Fitting a minibinder to a surface of hydrocarbon and charge

Nonpolar side chains gain from being buried, while charged ones give up water reluctantly and need a partner in return. This site on the UPF0102 protein HOP33_09425, from Verrucomicrobiota, mixes both kinds, so a binder must cover the first without stranding the second. Nothing here is measured: every structure is predicted, and every binding outcome is inferred from those predictions.

The target, possibly one domain of the protein: MNPLRKVLALFARKPKPEHLRRGELGERAAEKRLRKLGMKFLVRNFRSARGEVDLIFRDEDCLVFVEVKTRSSEEWTRPAAAVDARKKRLLSQTALDYLRLLKNPEVKIRFDIVEVLLKDGEVREVRHLPNTFPMSKGYRYG

The 67-residue starting binder: MTERIREIRKDNMRRFAIHARRNAGYFGLSRAQLRRIQSLVQRIVDARTNRQFMARLNALFRYVDSL

The two are predicted to dock like this:
Amino acid sequence: MNPLRKVLALFARKPKPEHLRRGELGERAAEKRLRKLGMKFLVRNFRSARGEVDLIFRDEDCLVFVEVKTRSSEEWTRPAAAVDARKKRLLSQTALDYLRLLKNPEVKIRFDIVEVLLKDGEVREVRHLPNTFPMSKGYRYG
Amino acid sequence: MTERIREIRKDNMRRFAIHARRNAGYFGLSRAQLRRIQSLVQRIVDARTNRQFMARLNALFRYVDSL
């Protein structure tokens, strides 16, 4: 068996149950953080045919589409992670689907990232990165 | 498999592609072989269903087995 095949098998294994629990813990921590900032929770895990958004909030007259990233201690020391262009496009498409569901209200929108440090099964820190990227090229609202 | 689990597995496949590139000399991989691996990983990342994900993952395994 070649070495690359062995490495591929390690990366391809199914996630452990703790990976599922980490995602849920991260999203709950992000939601709690944003509520404490005075933002109004609207939707968790909104799905459309074109994608999924982790959390949607309202901050005064702005709809806020939130990506939650759960990070380890090693990942936490890096600069805040960028969202790649494909993910930005999918998030933009999903945001437009949500707005169409609401009949295209006259509101501002923005995209935020919340990073959650998870160590030993516990939330250790939450970083809110507001307004981290614009609606992707070719998509307009407002 | 839930969409959340599929996204975690896609992230792991992105990490595999980075690992293979960084260690190409150890694995004896040419630039063409690396480009092929990266392309196959991108197809996995772009999968929209569990069936697509599994089929594309299997294609990557078949390619790696051929090396």

Initially, the binder's first and third helices lie against the target's N-terminal helix, with binder Phe16 touching target Leu4, Val7, Leu8 and Phe11. Each variant is built from and compared with the template, the best design so far. Replacements always refer to the binder.

1. Q: Is the Phe27→Ser/Leu29→Ile/Leu60→His variant predicted to bind more strongly? A: No, far more weakly, and with no reliable placement. In the template, binder Phe27 covers target Pro3, Leu4 and Val7, while binder Leu29 and Leu60 meet target Leu4 and Leu8, respectively. Polar serine and histidine probably suit this greasy helix poorly.

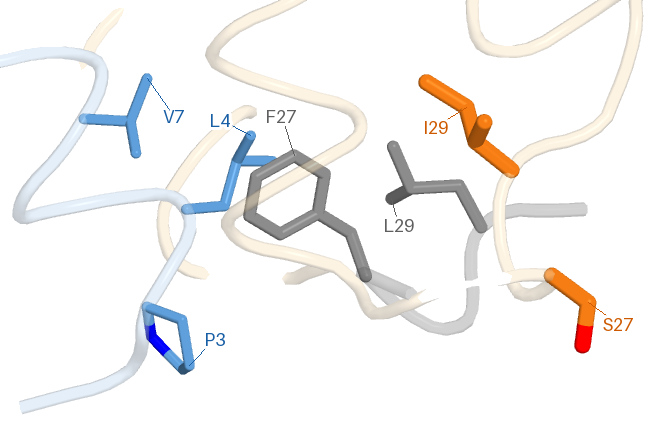
Phe27→Ser/Leu29→Ile, overlaid on the earlier pose near target Pro3, Leu4 and Val7, with old side chains gray, new ones orange and target residues blue. Dashes in these pictures mark polar contacts in a single prediction; only those that persist from model to model count as bonds in the text.

2. Q: Does Ile5→Thr/Met13→Leu/His19→Phe push predicted affinity up or down? A: Neither, it seems, so the template stays. The pose shifts, and binder Phe19 adds target Val7 and Leu102 to histidine's contact with Phe11. Binder Thr5 keeps target Pro15 but loses Leu20, and binder Leu13 meets target Ala12 as methionine did. Gains and losses may cancel.

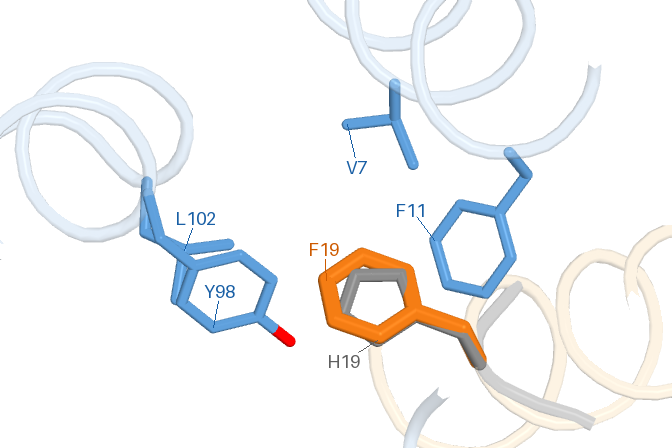
His19→Phe near target Val7, Phe11, Tyr98 and Leu102, with the old binder overlaid on the new pose.

3. Q: Does Glu3→Asn/Phe27→Leu/Phe61→Leu improve modelled binding? A: Yes, binding goes up, and this variant becomes the template. In a shifted pose, binder Leu27 rests on target Leu102 instead of Pro3, Leu4 and Val7. Binder Leu61 keeps target Arg5 and Leu8 but releases Ala9 and Ala12; position 3 has no lasting contact either way. Binder His19 now touches target Val7 and hydrogen-bonds to Tyr98. Binder Arg22 bonds to the target's Phe41 backbone, while binder Arg9 loses its bond to the target's Ala12 backbone. Reaching beyond the N-terminal helix may explain the gain.

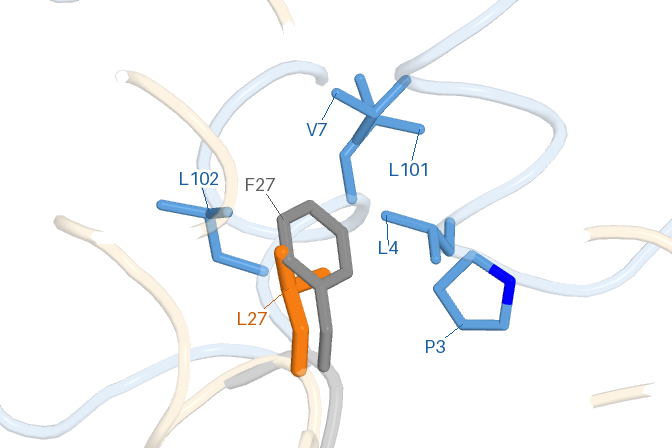
Phe27→Leu near target Pro3, Leu4, Val7 and Leu102, with the old binder overlaid on the new pose.

4. Q: Is the Arg15→Glu/Val41→Ile/Leu61→Tyr variant expected to bind more strongly? A: Yes, far more strongly, and all three replacements enter the template. Binder Arg15 sat near the like charges of target Arg35 and Arg44. Glutamate forms a salt bridge with Arg44 and packs against target Phe41 as well as Phe11, although it lies near target Glu31. Binder Tyr61 keeps leucine's partners, and position 41 has no steady ones. Turning repulsion into attraction is the likeliest explanation, though it is not tested alone.

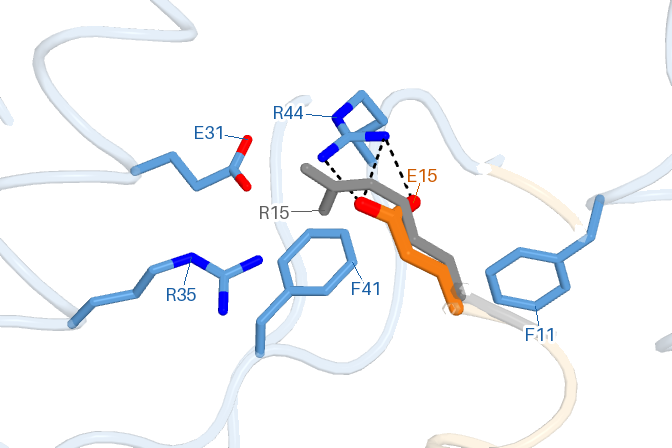
Arg15→Glu among target Phe11, Glu31, Arg35, Phe41 and Arg44.

5. Q: Which way does Ala20→Asp/Asp65→Tyr/Leu67→Tyr move predicted affinity? A: Sharply down, leaving the pose uncertain. Tyrosine cannot reproduce the salt bridge from binder Asp65 to target Arg5. Binder Ala20 and Leu67 only graze the target, but aspartate at 20 would bring charge near target Leu4, another possible cost.

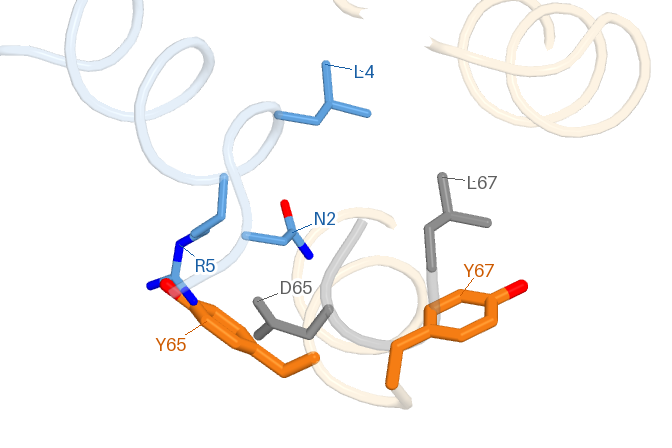
Asp65→Tyr/Leu67→Tyr, overlaid on the earlier pose near target Asn2, Leu4 and Arg5.

6. Q: Does Arg22→Glu/Tyr26→Val/Leu27→Phe make for better computed binding? A: No, much worse. Binder Glu22 pairs with target Lys40 but loses arginine's contact with Leu42 and its hydrogen bonds to Phe41 and Arg58. Binder Val26 keeps target Leu102 but misses Pro105 and Val107, while binder Phe27 regains target Pro3, Leu4 and Val7. Binder Glu15 switches from target Arg44 to Arg35, and binder His19 loses target Tyr98. The new contacts apparently cannot repay these losses.

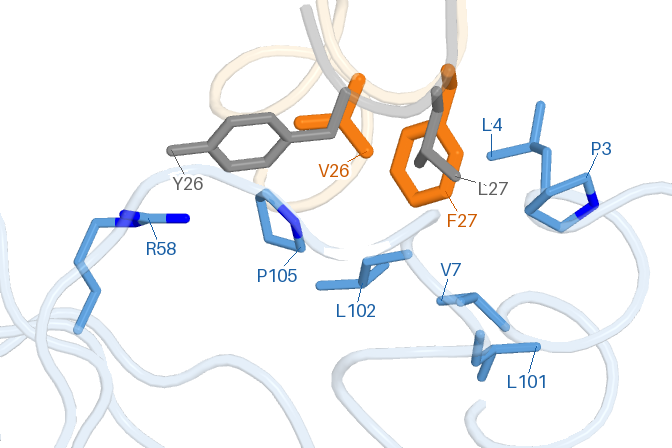
Tyr26→Val/Leu27→Phe near target Pro3, Leu4, Val7, Leu102 and Pro105.

7. Q: Is the Arg4→Gln/Ile8→Leu/Glu15→Tyr variant predicted to hold the target more tightly? A: No, much less tightly. Binder Tyr15 still meets target Phe11 and Phe41, but offers Arg44 packing and a hydrogen bond in place of a salt bridge. Binder Gln4 loses the bridge to target Glu18, while position 8 keeps target Pro15. The missing charge pairs are the probable cost.

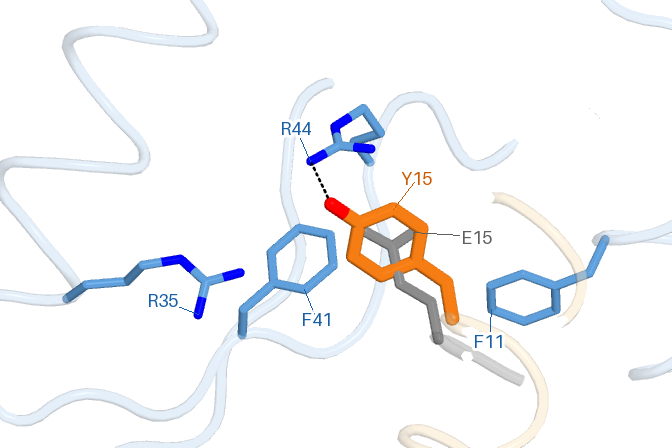
Glu15→Tyr beside target Phe11, Arg35, Phe41 and Arg44.

8. Q: Does Arg22→Met/Asp65→Leu/Leu67→Lys raise or lower expected affinity? A: It lowers it greatly. Binder Met22 lies against target Lys40, Leu42 and Arg58 without arginine's hydrogen bonds. Binder Leu65 touches target Arg5 but cannot balance its charge, and binder Lys67 merely brushes target Asn2. Packing seems a poor substitute for these polar interactions.

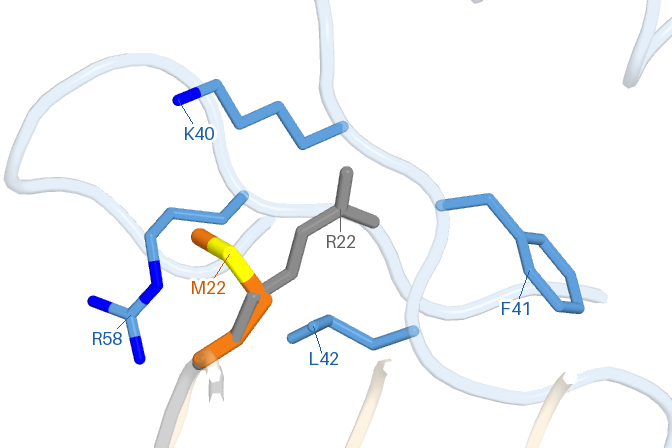
Arg22→Met beside target Lys40, Phe41, Leu42 and Arg58.

9. Q: Does Asn23→Met/Val64→Trp/Asp65→Ala help predicted binding? A: No, it is far worse, with no dependable pose. Binder Asn23 hydrogen-bonded to target Arg58 and binder Asp65 paired with target Arg5; neither new side chain can do likewise. Tryptophan may also crowd the space where binder Val64 fits against target Leu4, Arg5 and Leu8.

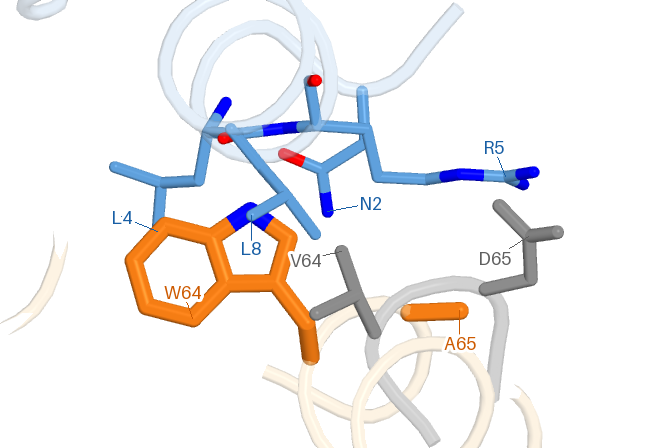
Val64→Trp/Asp65→Ala near target Asn2, Leu4, Arg5 and Leu8.

10. Q: Is the Arg9→Ile/Phe16→Ile/His19→Trp variant modelled as a stronger binder? A: No, a far weaker one, and its position is unresolved. Isoleucine may cover the target's N-terminal helix less fully than binder Phe16. Tryptophan may be too large where binder His19 meets target Val7, Phe11, Leu42 and Tyr98. Binder Arg9's contact with target Pro15 is also at stake.

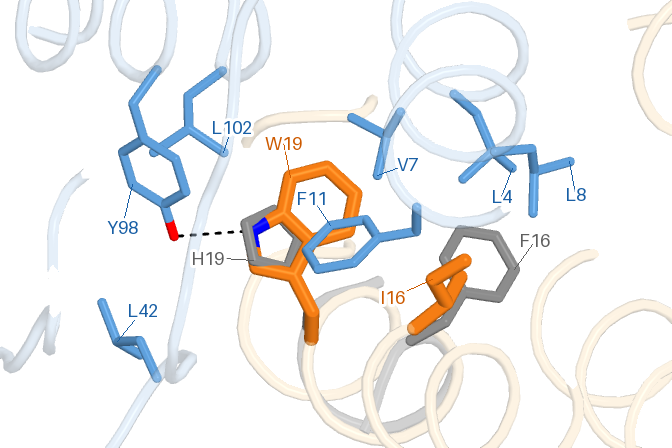
Phe16→Ile/His19→Trp near target Leu4, Val7, Leu8, Phe11, Leu42 and Tyr98.

11. Q: Does Met13→Leu/Tyr26→Glu/Tyr61→Gly send predicted affinity up or down? A: Far down, without a trustworthy pose. Glutamate puts charge where binder Tyr26 covered nonpolar target Leu102, Pro105 and Val107. Glycine removes the ring against target Arg5 and Leu8 and may loosen the third helix. Leucine at 13 looks milder, having appeared harmless in variant 2, though methionine now spans target Leu8, Phe11 and Ala12.

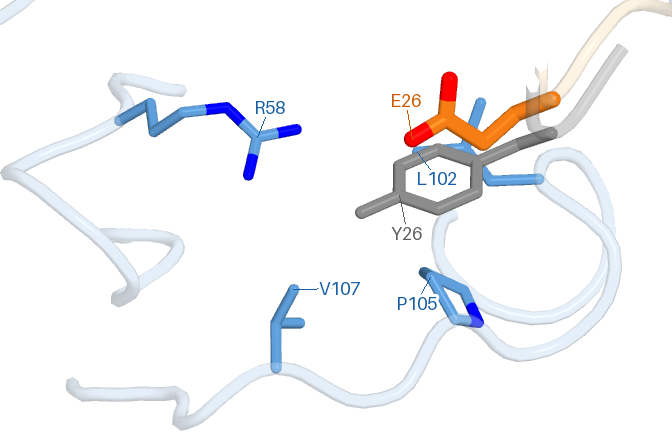
Tyr26→Glu near target Arg58, Leu102, Pro105 and Val107.

12. Q: Does Leu27→Gln/Leu29→Ala/Leu67→Ile strengthen computed binding? A: No, it weakens greatly, and no clear pose emerges. Binder Leu27 and Leu29 rested on target Leu102 and Leu4, respectively. Polar glutamine and short alanine probably shield those leucines less well. Position 67 had little contact to lose.

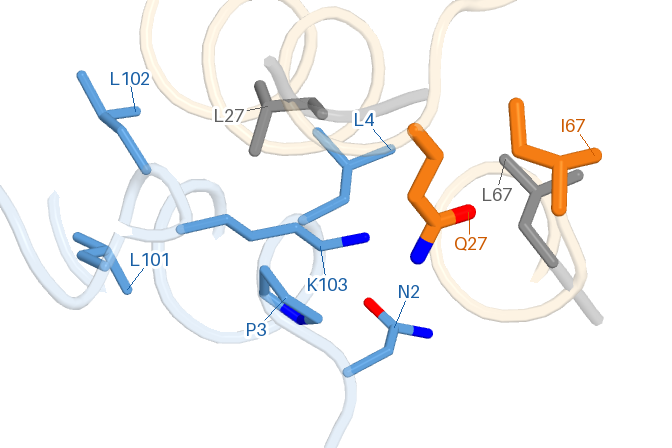
Leu27→Gln/Leu67→Ile, overlaid on the earlier pose near target Asn2, Leu4 and Leu102.

13. Q: Is the Arg9→Glu/Glu15→Phe/His19→Ile variant expected to bind more tightly? A: No, far more weakly, and it cannot be placed reliably. The new side chains at 15 and 19 can supply neither the salt bridge to target Arg44 nor the hydrogen bond to target Tyr98, which may explain the drop. The effect of reversing the binder's charge beside target Pro15 is unclear.

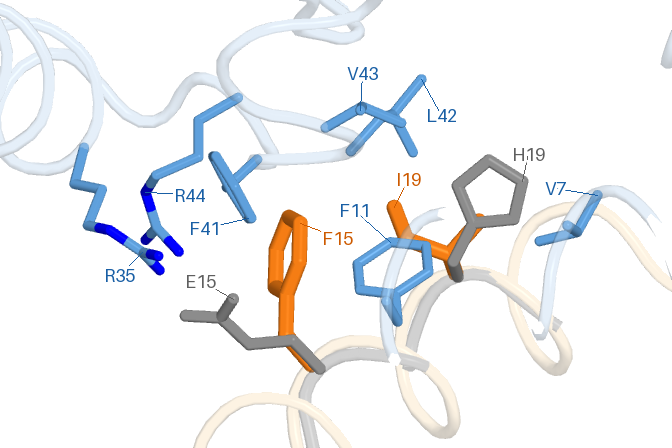
Glu15→Phe/His19→Ile, overlaid on the earlier pose near target Val7, Phe11, Phe41, Leu42 and Arg44.

14. Q: Where does Glu15→Met/Arg22→Asp/Tyr61→Lys take predicted affinity? A: Steeply down, with the pose in doubt. Methionine offers target Arg44 no countercharge, and aspartate lacks arginine's reach and hydrogen-bond donors for the target's Phe41 backbone. Lysine at 61 could also repel target Arg5.

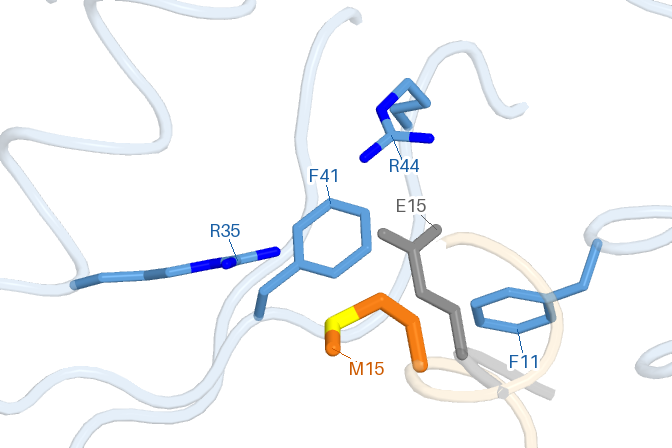
Glu15→Met near target Phe11, Arg35, Phe41 and Arg44.

15. Q: Does Ile5→Asp/Glu15→Ala/His19→Phe give better modelled binding? A: No, much worse. Binder Asp5 and Arg4 gain salt bridges to target Arg21 and Glu24, respectively, but binder Ala15 retains only target Phe11. Binder Phe19 trades target Leu42 and Tyr98 for Leu101 and Leu102, and binder Arg22 leaves target Lys40, Phe41 and Leu42. Peripheral bridges apparently cannot replace the hold on this strand.

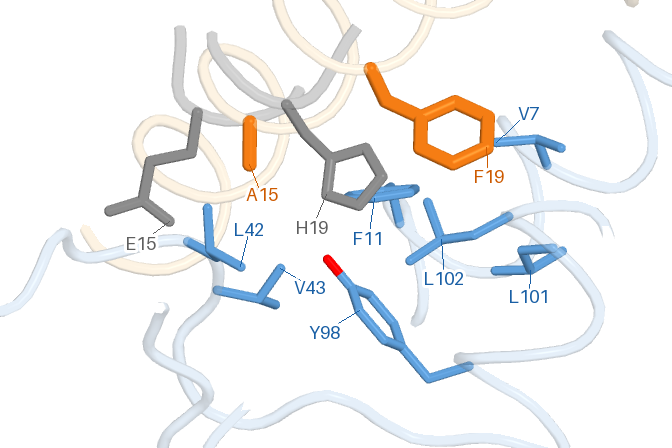
Glu15→Ala/His19→Phe near target Val7, Phe11, Leu42, Tyr98, Leu101 and Leu102.

16. Q: Is the Ile8→Ala/Tyr26→His/Ile37→Phe variant predicted to be the stronger binder? A: No, it appears far weaker. Binder His26 keeps target Leu102 and Pro105 but misses Val107. Binder Ala8 still touches target Pro15, and binder Phe37 meets target Leu4 more fully than isoleucine did. Smaller side chains at 8 and 26 may bury less surface, but the contacts hardly explain so large a drop.

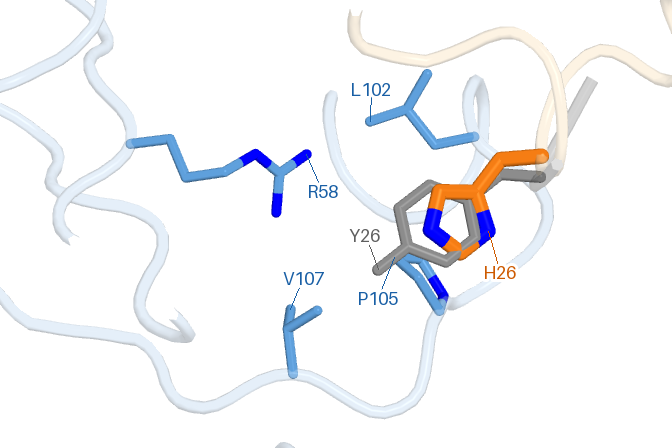
Tyr26→His near target Arg58, Leu102, Pro105 and Val107.

17. Q: Does Glu15→Ser/Leu27→Pro/Leu60→Val shift expected affinity up or down? A: Down, by a wide margin. Binder Ser15 hydrogen-bonds to target Arg44 without pairing its charge. Binder Pro27 loses target Leu102 and may distort the first helix, along which Met13 and His19 also shed contacts. Binder Val60 still meets target Leu8. As in variant 7, a neutral partner for Arg44 seems insufficient.

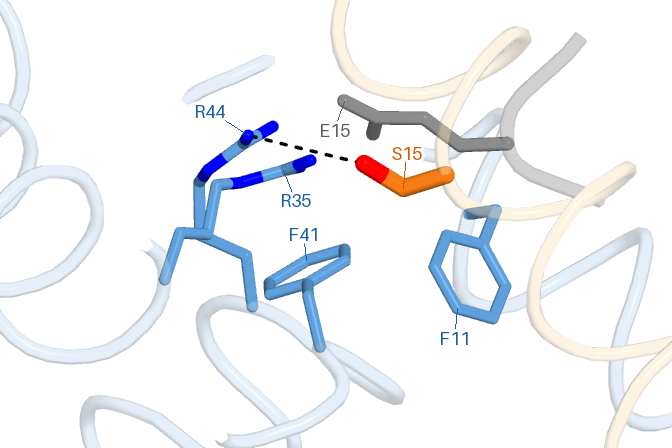
Glu15→Ser beside target Phe11, Arg35, Phe41 and Arg44.

18. Q: Does Arg22→Val/Leu29→Phe/Val64→Thr improve predicted binding? A: No, it is far poorer. Binder Val22 touches target Leu42 and Arg58 but loses Lys40 and arginine's hydrogen bonds. Binder Thr64 keeps its backbone bond to target Asn2, yet loses Arg5 and brings a hydroxyl to a position beside Leu4 and Leu8. Either change could be costly; binder Phe29 keeps target Leu4.

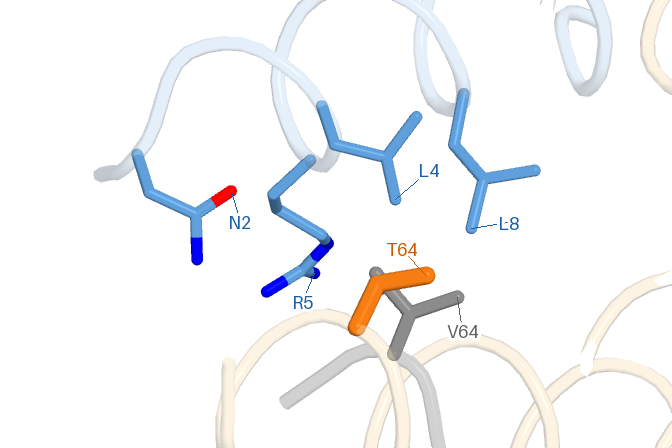
Val64→Thr near target Asn2, Leu4, Arg5 and Leu8.

19. Q: Is the Arg4→Tyr/Ile5→Leu/Arg22→Lys variant computed to bind more strongly? A: No, far more weakly. Binder Lys22 still lies on target Lys40 and Leu42, but its charge sits near Lys40's and the bonds to Phe41 and Arg58 disappear. Binder Tyr4 loses the bridge to target Glu18, while binder Leu5 keeps target Pro15. Position 22 seems to need arginine's hydrogen-bonding geometry as well as its length.

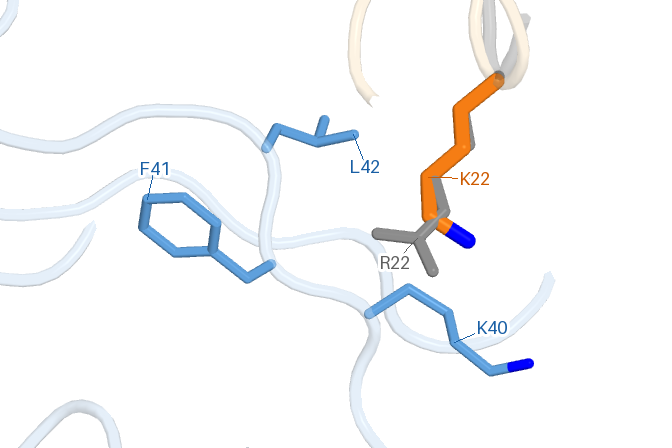
Arg22→Lys beside target Lys40, Phe41 and Leu42.

The best design is variant 4, carrying Glu3→Asn/Arg15→Glu/Phe27→Leu/Val41→Ile/Phe61→Tyr. It has a confidently modelled interface and is predicted to bind far better than the starting binder.

Its sequence: MTNRIREIRKDNMREFAIHARRNAGYLGLSRAQLRRIQSLIQRIVDARTNRQFMARLNALYRYVDSL

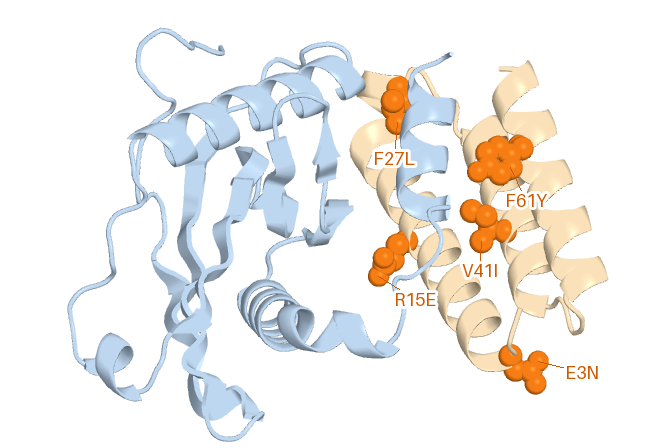
The whole final complex, with the target pale blue, the binder pale orange and side chains that differ from the start as orange spheres.

What does this target want? Because replacements always come in groups, each preference is an inference. The predictions favor nonpolar cover for the target's N-terminal helix, supplied by binder Met13, Phe16, Leu29, Leu60, Tyr61 and Val64. They also favor a large ring at binder position 26 and leucine at 27, against the patch around target Leu102.

Around that cover, they favor specific polar partners: binder Glu15 for target Arg44, binder Asp65 for target Arg5 and binder Arg4 for target Glu18. Hydrogen bonds come from binder His19 to target Tyr98, binder Arg22 to the target's Phe41 backbone and binder Asn23 to target Arg58.

They disfavor positive charge at binder position 15, substitutes for binder Arg22, small or strongly polar side chains over the nonpolar patches, and trading an established salt bridge or hydrogen bond for packing alone.